Scientist: The target is an Fe2+/Zn2+ uptake regulation protein from Pseudomonadota: MSLTVHQQRVWSLLQQAEGPMSAYALLEHLRTDGFNAPTQVYRALEKLARQGLVHRLESLNAYVACREDGCDAGDFKAYAICDHCGRVEESARADLGRDLRQWMDGQDFKLQRPVIELHGICRGCDPDRQGQD

The starting minibinder has 67 residues: SEKRRRLERMFAELMEHKREANRRVNRLMAALGGSGEEEKDRLFERIMEISKDYFRAKEEYMRAAAQ

The predicted pose of the binder on its target:
Amino acid sequence: MSLTVHQQRVWSLLQQAEGPMSAYALLEHLRTDGFNAPTQVYRALEKLARQGLVHRLESLNAYVACREDGCDAGDFKAYAICDHCGRVEESARADLGRDLRQWMDGQDFKLQRPVIELHGICRGCDPDRQGQD
Amino acid sequence: SEKRRRLERMFAELMEHKREANRRVNRLMAALGGSGEEEKDRLFERIMEISKDYFRAKEEYMRAAAQ
């Protein structure tokens, strides 16, 4: 894995973040690291995404660091997004991926890239479940 | 109260802004695949401006809600 200093800084910031970060937020945090223009952030994100290290959440236009097994682990990944606190949980299920592919094959459509983003409320933010474990 | 109604209107406007910003950004992101390097830089600038506008609106809402 060969990353430039700027690419490493972007990835480290996303790994430390409590939730997704927009490219705007990344630029603002990284000004003291020599980031001055949007293209610097976006091209770093492009490289990191190609390497399977970050993922763009289309519904939020924001980025998360991938889990240790990477975003391109071959399984369909779903991202569960808490609309209250912004936490994101990455989840993968082989049976879901298989079912979606089979369903689309029946429609004569070759599924190549699923985008699965689920919006809801996490256990910690759900008033009906606060105080339960 | 008038403050609660104002905050509710601001939130509704913010959610509409978010939805529109996401639509615009997704269209521009899709255009990157066929673009040369100079055009990609222009697209990145447009995407950033859309993202900044939304982020500023969100900050204003959060500030008002914290009063």
């Amino acid at each position: 894995m060969s990353l430039t200093v700027h690419q490493q800084r972007v990835w480290s910031l996303l790994q430390q973040a409590e939730g997704p970060m927009s490219a705007y937020a990344l630029l603002e945090h990284l000004r003291t690291d020599g980031f001055n223009a949007p293209t610097q952030v976006y091209r770093a994100l492009e490289k990191l995404a190609r390497q399977g290290l970050v993922h763009r959440l289309e519904s939020l236009n924001a980025y998360v660091a991938c889990r240790e097994d990477g975003c391109d682990a071959g399984d369909f990944k779903a991202y569960a997004i808490c609309d209250h606190c912004g936490r994101v949980e990455e989840s993968a299920r082989a049976d879901l991926g298989r079912d979606l592919r089979q369903w689309m094959d029946g429609q004569d459509f070759k599924l190549q890239r699923p985008v699965i983003e689920l919006h809801g409320i996490c256990r910690g933010c759900d008033p009906d479940r606060q105080g339960q474990d | 109260s008038e403050k609660r109604r104002r905050l509710e209107r601001m939130f509704a406007e913010l959610m509409e802004h978010k939805r529109e910003a996401n639509r615009r950004v997704n269209r521009l992101m899709a255009a990157l695949g066929g673009s040369g390097e100079e055009e990609k830089d222009r697209l990145f600038e447009r995407i950033m401006e859309i993202s900044k506008d939304y982020f500023r609106a969100k900050e204003e809402y959060m500030r008002a809600a914290a009063q």

Where do they meet?

Colleague: Binder helix 1 lies by target Arg56, Ser59 and Asn61. Helix 2 covers a largely hydrophobic patch around target Tyr24, Pro38 and Tyr42, bordered by charged Arg43 and Glu46. Every structure and outcome here is computed, not measured.

Scientist: What happens with glutamate 37 to methionine and glutamate 45 to arginine, in helix 2?

Colleague: The mutant is predicted to bind far worse. In the baseline, Glu37 forms a salt bridge with target Arg43, and Glu45 rests on target Pro38. Losing the bridge may matter, but the mutant has no reliable pose to interpret.

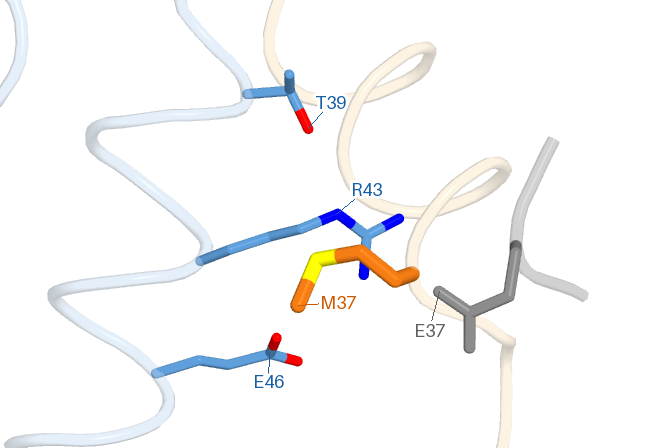
Glutamate 37 to methionine, overlaid on the earlier pose, with the old side chain gray, the new orange, and target Thr39, Arg43 and Glu46 blue. Throughout, dashed lines are the polar contacts of just the one model drawn; some don't hold up in repeat predictions, and the text doesn't count them.

Scientist: And lysine 40 to serine with methionine 48 to tyrosine?

Colleague: Predicted affinity is lower. Ser40 gives up a salt bridge to target Glu46. Met48 nestles among target Ala23, Tyr24, Leu27, Pro38 and Tyr42; tyrosine hydrogen-bonds to target Glu28 but loses Ala23 and Tyr42. A flexible chain may fit there better than a rigid ring.

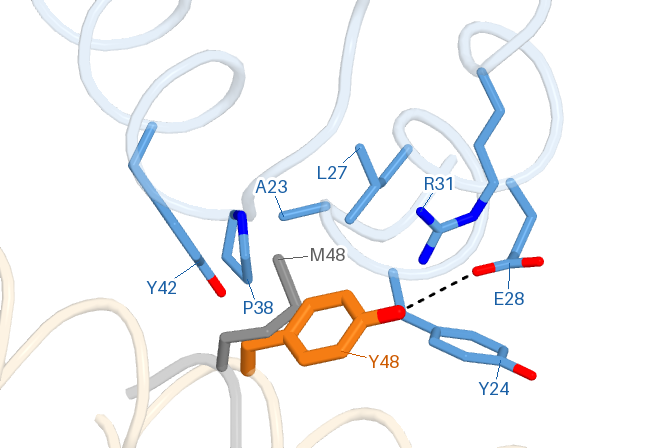
Methionine 48 to tyrosine, among target Ala23, Tyr24, Glu28 and Tyr42.

Scientist: What about methionine 29 to tyrosine, in helix 1, with phenylalanine 44 to histidine, in helix 2?

Colleague: It underperforms in silico. Tyr29 keeps methionine's packing against target Tyr42 and Arg56, adding a hydrogen bond to target Tyr63. Phe44 spans target Thr39, Tyr42 and Arg43, whereas the smaller, more polar histidine hydrogen-bonds to Thr39 and loses Arg43. Binder Lys40's salt bridge also disappears.

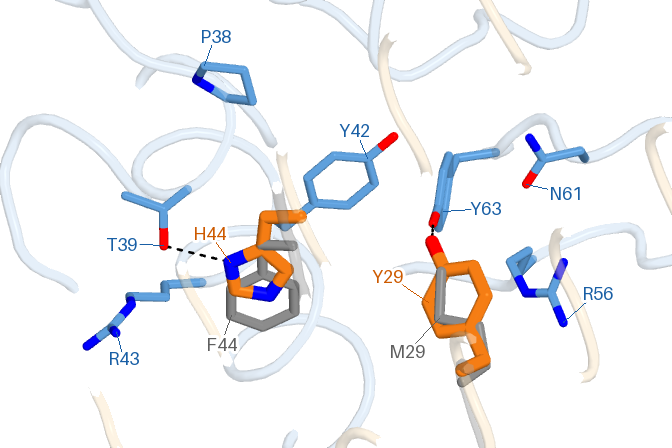
Methionine 29 to tyrosine and phenylalanine 44 to histidine, near target Thr39, Tyr42 and Tyr63.

Scientist: How does methionine 29 to lysine fare with phenylalanine 55 to methionine?

Colleague: It is a much poorer predicted binder. Lys29 leaves target Tyr42 and sits against the like-charged target Arg56. Met55 still meets target Tyr24, but without an aromatic ring. Either edit could be responsible, and a new salt bridge from binder Lys18 to target Asp83 does not compensate.

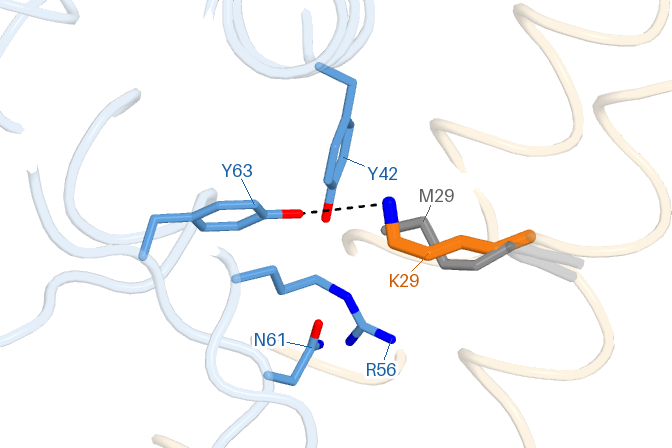
Methionine 29 to lysine, beside target Tyr42 and Arg56.

Scientist: Asparagine 26 to arginine, with phenylalanine 44 to methionine?

Colleague: These edits are expected to hurt badly. They remove the amide that hydrogen-bonds to target Arg56 and the ring covering target Tyr42. The mutant's placement is too uncertain to show what replaces those contacts.

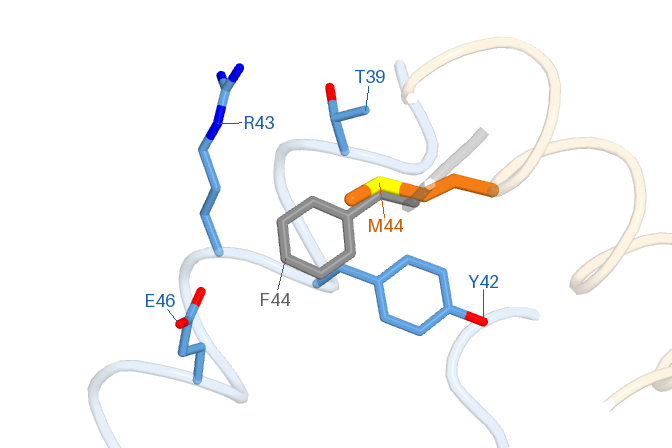
Phenylalanine 44 to methionine, near target Thr39, Tyr42 and Arg43.

Scientist: What of lysine 18 to arginine, in helix 1, with phenylalanine 55 to tyrosine?

Colleague: This mutant outperforms in silico and becomes the baseline. Lys18 only grazes target Leu60. Arginine packs against it, forms a salt bridge with target Asp83 and hydrogen-bonds to target His119, as its broad guanidinium group can serve several partners. Tyr55 keeps target Tyr24 and adds Ala25. Binder Phe11 and Met15 also settle onto target Asp83, with Phe11 reaching His84. The two edits' contributions cannot be separated.

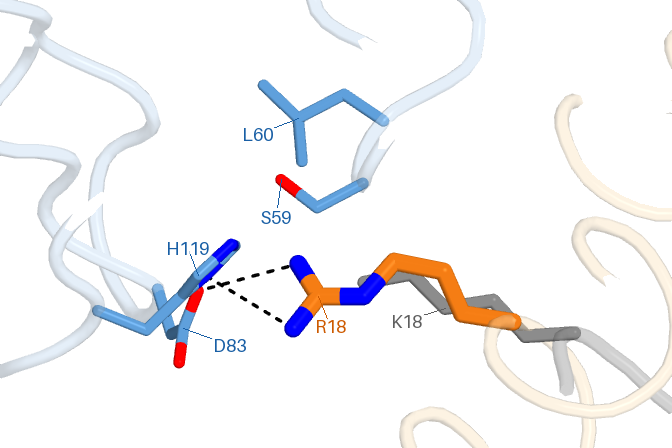
Lysine 18 to arginine, with target Leu60, Asp83 and His119.

Scientist: From there, isoleucine 47 to valine and lysine 52 to glutamate, in helix 2?

Colleague: Predicted affinity is far lower. Position 47 still touches target Tyr42, and position 52 target Tyr24, so the contacts do not explain the drop.

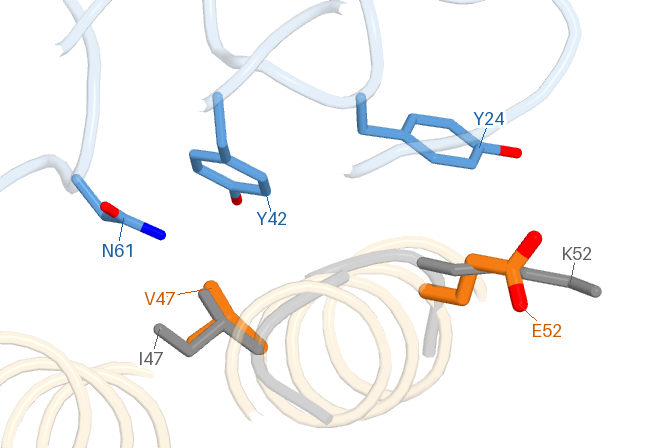
Isoleucine 47 to valine and lysine 52 to glutamate, beside target Tyr24 and Tyr42.

Scientist: And lysine 40 to tryptophan with lysine 52 to leucine?

Colleague: The pair underperforms heavily in silico. Trp40 trades the salt bridge for packing against target Arg43, Glu46 and Arg50, while Leu52 stays on target Tyr24. Binder helix 1 loses packing against target Ser59, Leu60 and Asn61, which suggests the whole binder shifts.

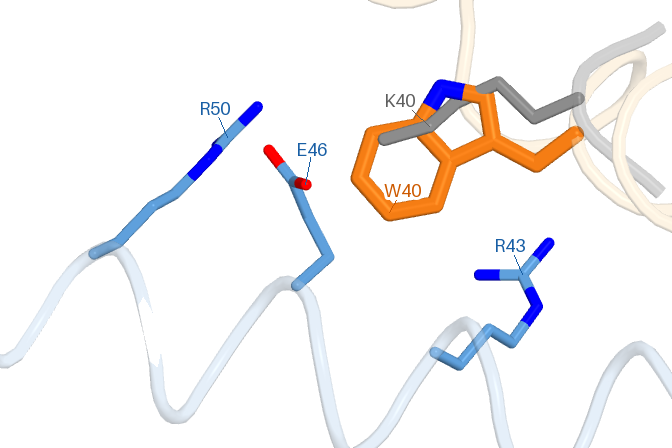
Lysine 40 to tryptophan, near target Arg43, Glu46 and Arg50.

Scientist: Phenylalanine 44 to asparagine, with lysine 52 to glutamine?

Colleague: That is predicted to bind much worse. No dependable pose emerges, but a small amide probably cannot replace the ring's coverage of target Thr39, Tyr42 and Arg43. Changing the lysine beside target Tyr24 may also contribute.

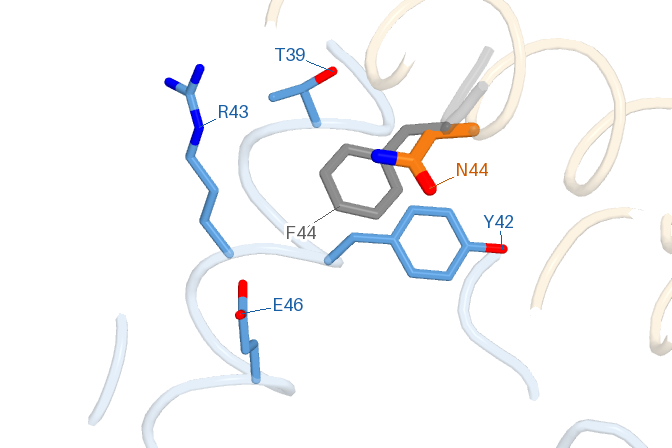
Phenylalanine 44 to asparagine, with target Thr39, Tyr42 and Arg43.

Scientist: What about methionine 48 to serine and the binder's arginine 56 to glycine?

Colleague: They are expected to hurt. Of methionine's packing partners, little Ser48 retains only target Pro38. Gly56 loses a glancing contact with target Tyr24, and glycine may also loosen helix 2.

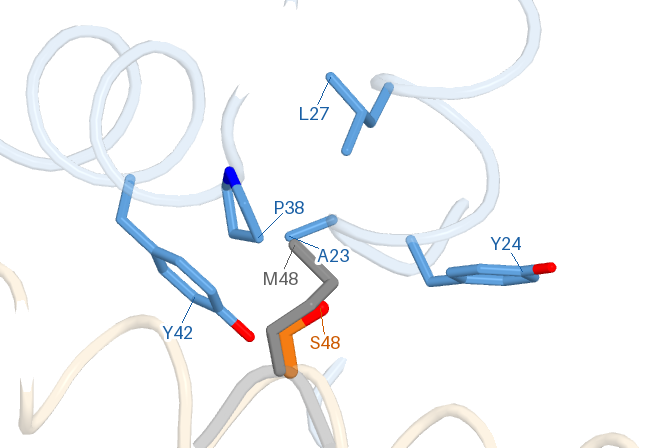
Methionine 48 to serine, among target Tyr24, Leu27, Pro38 and Tyr42.

Scientist: Phenylalanine 44 to isoleucine, with methionine 62 to glutamate, late in helix 2?

Colleague: The mutant is a poorer predicted binder. Branched Ile44 keeps target Thr39 and Tyr42 but touches Pro38 instead of Arg43. Glu62 loses a faint contact with target His84. Hydrogen bonds from binder Asp41 to target Thr39 and binder Ser51 to target Asn61 also vanish.

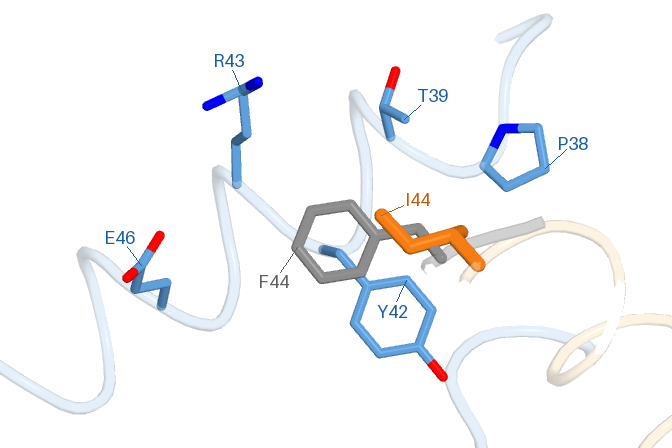
Phenylalanine 44 to isoleucine, near target Pro38, Thr39, Tyr42 and Arg43.

Scientist: And phenylalanine 11 to aspartate, in helix 1, with phenylalanine 44 to leucine?

Colleague: Predicted affinity is much lower. Asp11 abandons the ring's packing against target Asp83 and His84, perhaps repelled by that aspartate. Leu44 holds target Thr39 and Tyr42 but misses Arg43, suggesting hydrophobicity alone is insufficient there.

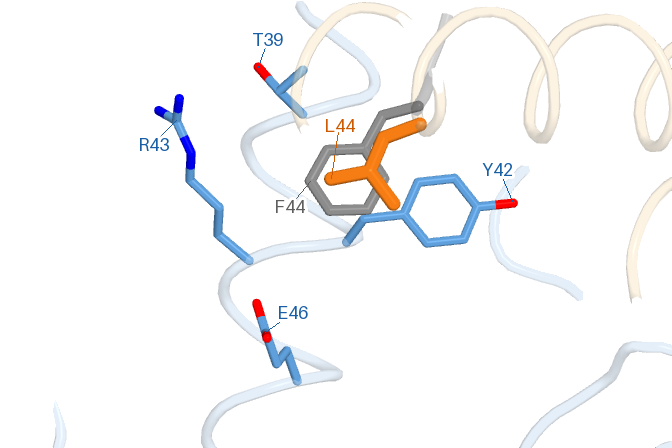
Phenylalanine 44 to leucine, beside target Thr39, Tyr42 and Arg43.

Scientist: How about phenylalanine 44 to asparagine with lysine 52 to arginine?

Colleague: In silico, it underperforms by a wide margin. Its pose is uncertain, so the new contacts are unknown. Keeping a positive charge at 52 does not rescue Asn44, which casts suspicion on the missing ring.

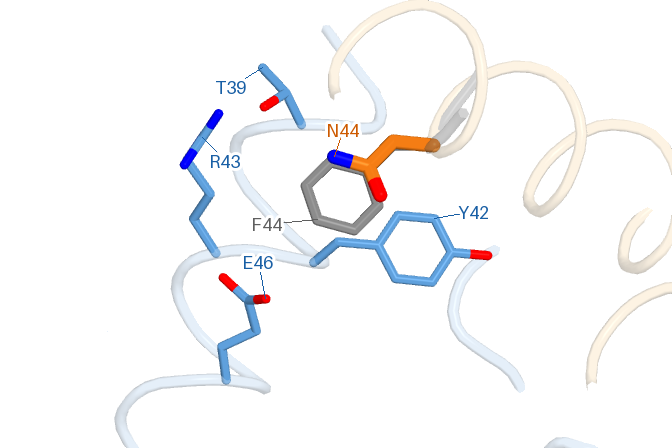
Phenylalanine 44 to asparagine, overlaid on the earlier pose, with target Thr39, Tyr42 and Arg43.

Scientist: Valine 25 to proline, with glutamate 45 to glutamine?

Colleague: This is a far poorer predicted binder. Val25 normally rests on target Asn61, and Glu45 on target Pro38; the mutant cannot be placed reliably. Proline lacks a backbone hydrogen-bond donor and plausibly distorts helix 1.

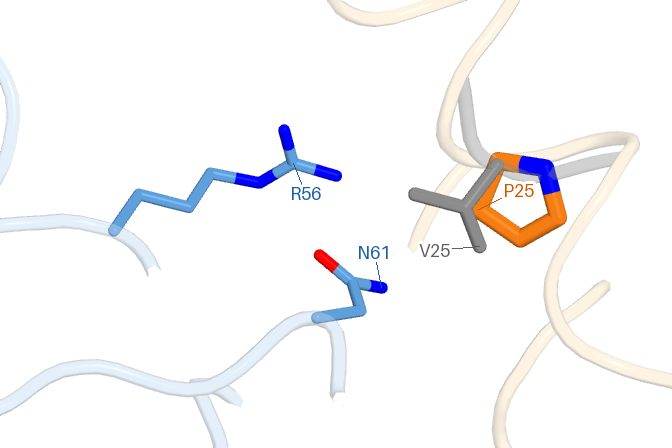
Valine 25 to proline, near target Arg56 and Asn61.

Scientist: What about asparagine 22 to alanine and methionine 29 to arginine, in helix 1?

Colleague: Predicted affinity is higher, so both join the baseline. Ala22 loses a hydrogen bond to the backbone of target Ser59, only brushing it and Glu58. Arg29, like the earlier lysine, leaves target Tyr42 and lies against target Arg56, so that like charge appears tolerable. The contacts do not explain the gain, though alanine may stabilize the helix.

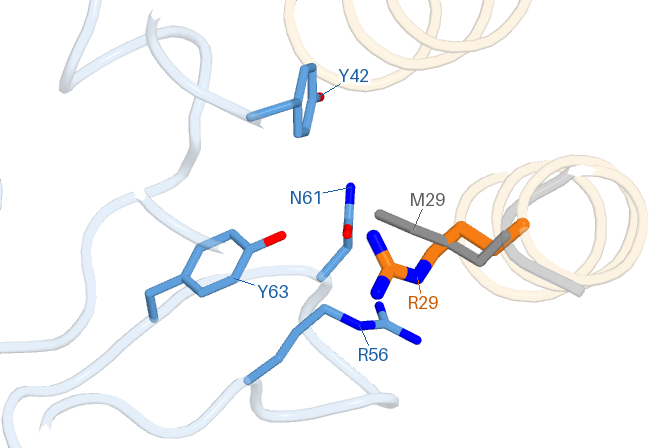
Methionine 29 to arginine, beside target Tyr42 and Arg56.

Scientist: And phenylalanine 44 to tyrosine with isoleucine 47 to methionine?

Colleague: The mutant is predicted to bind better and becomes the baseline. Tyr44 preserves the ring's packing against target Thr39, Tyr42 and Arg43, adding a hydrogen bond to target Glu46, which loses its bridge to binder Lys40. Met47 stays on target Tyr42, and binder Ser51 switches its hydrogen bond from target Asn61 to the backbone of target Tyr24. A hydroxyl-tipped ring plausibly suits this patch's polar edge, though Met47 may share the credit.

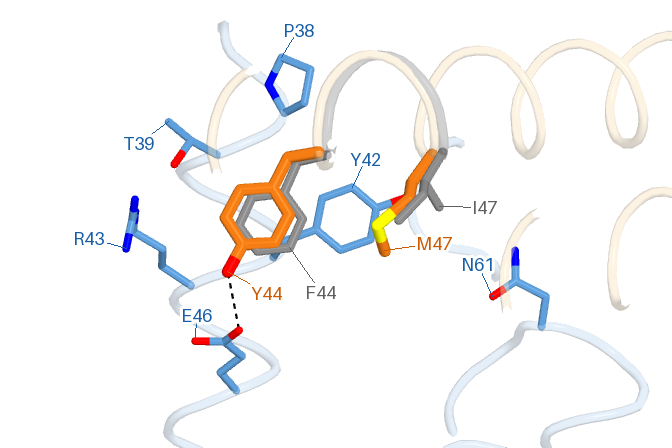
Phenylalanine 44 to tyrosine and isoleucine 47 to methionine, with target Thr39, Tyr42, Arg43 and Glu46.

Scientist: Which design is best overall?

Colleague: That last baseline, which has a confidently modelled interface and is predicted to bind far better than the start. It carries Arg18, Ala22, Arg29, Tyr44, Met47 and Tyr55: SEKRRRLERMFAELMEHRREAARRVNRLRAALGGSGEEEKDRLYERMMEISKDYYRAKEEYMRAAAQ

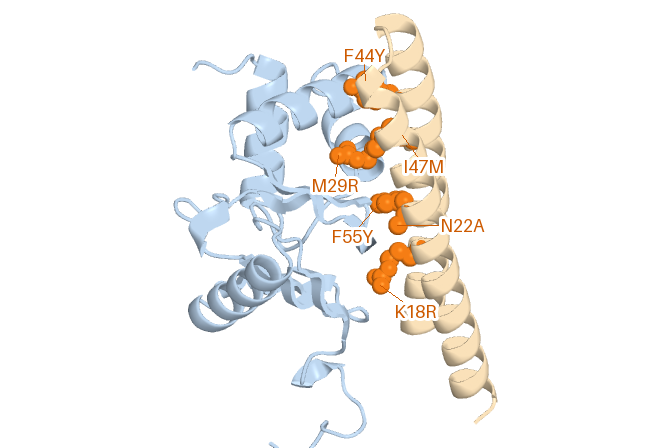
The final complex, with the target pale blue, the binder pale orange and side chains that differ from the start as orange spheres.

Scientist: So what does this target want from a binder?

Colleague: The edits come in pairs, so individual preferences are inferences. On helix 2, the predictions favor a six-membered aromatic ring at 44, ideally tyrosine, reaching target Arg43 and Glu46. They favor flexible, hydrophobic methionines at 47 and 48 against target Tyr42, Lys52 and Tyr55 against target Tyr24, and acidic residues at 37 and 41 facing target Arg43.

On helix 1, they favor Phe11 and Arg18 by target Asp83, a hydrogen-bonding Asn26 by target Arg56, and Ala22 paired with Arg29. They disfavor smaller or nonaromatic side chains at 44, serine or tyrosine at 48, aspartate at 11 and proline within helix 1. Every mutant replacing Lys40 or Lys52 also underperforms in silico, so the predictions favor keeping both.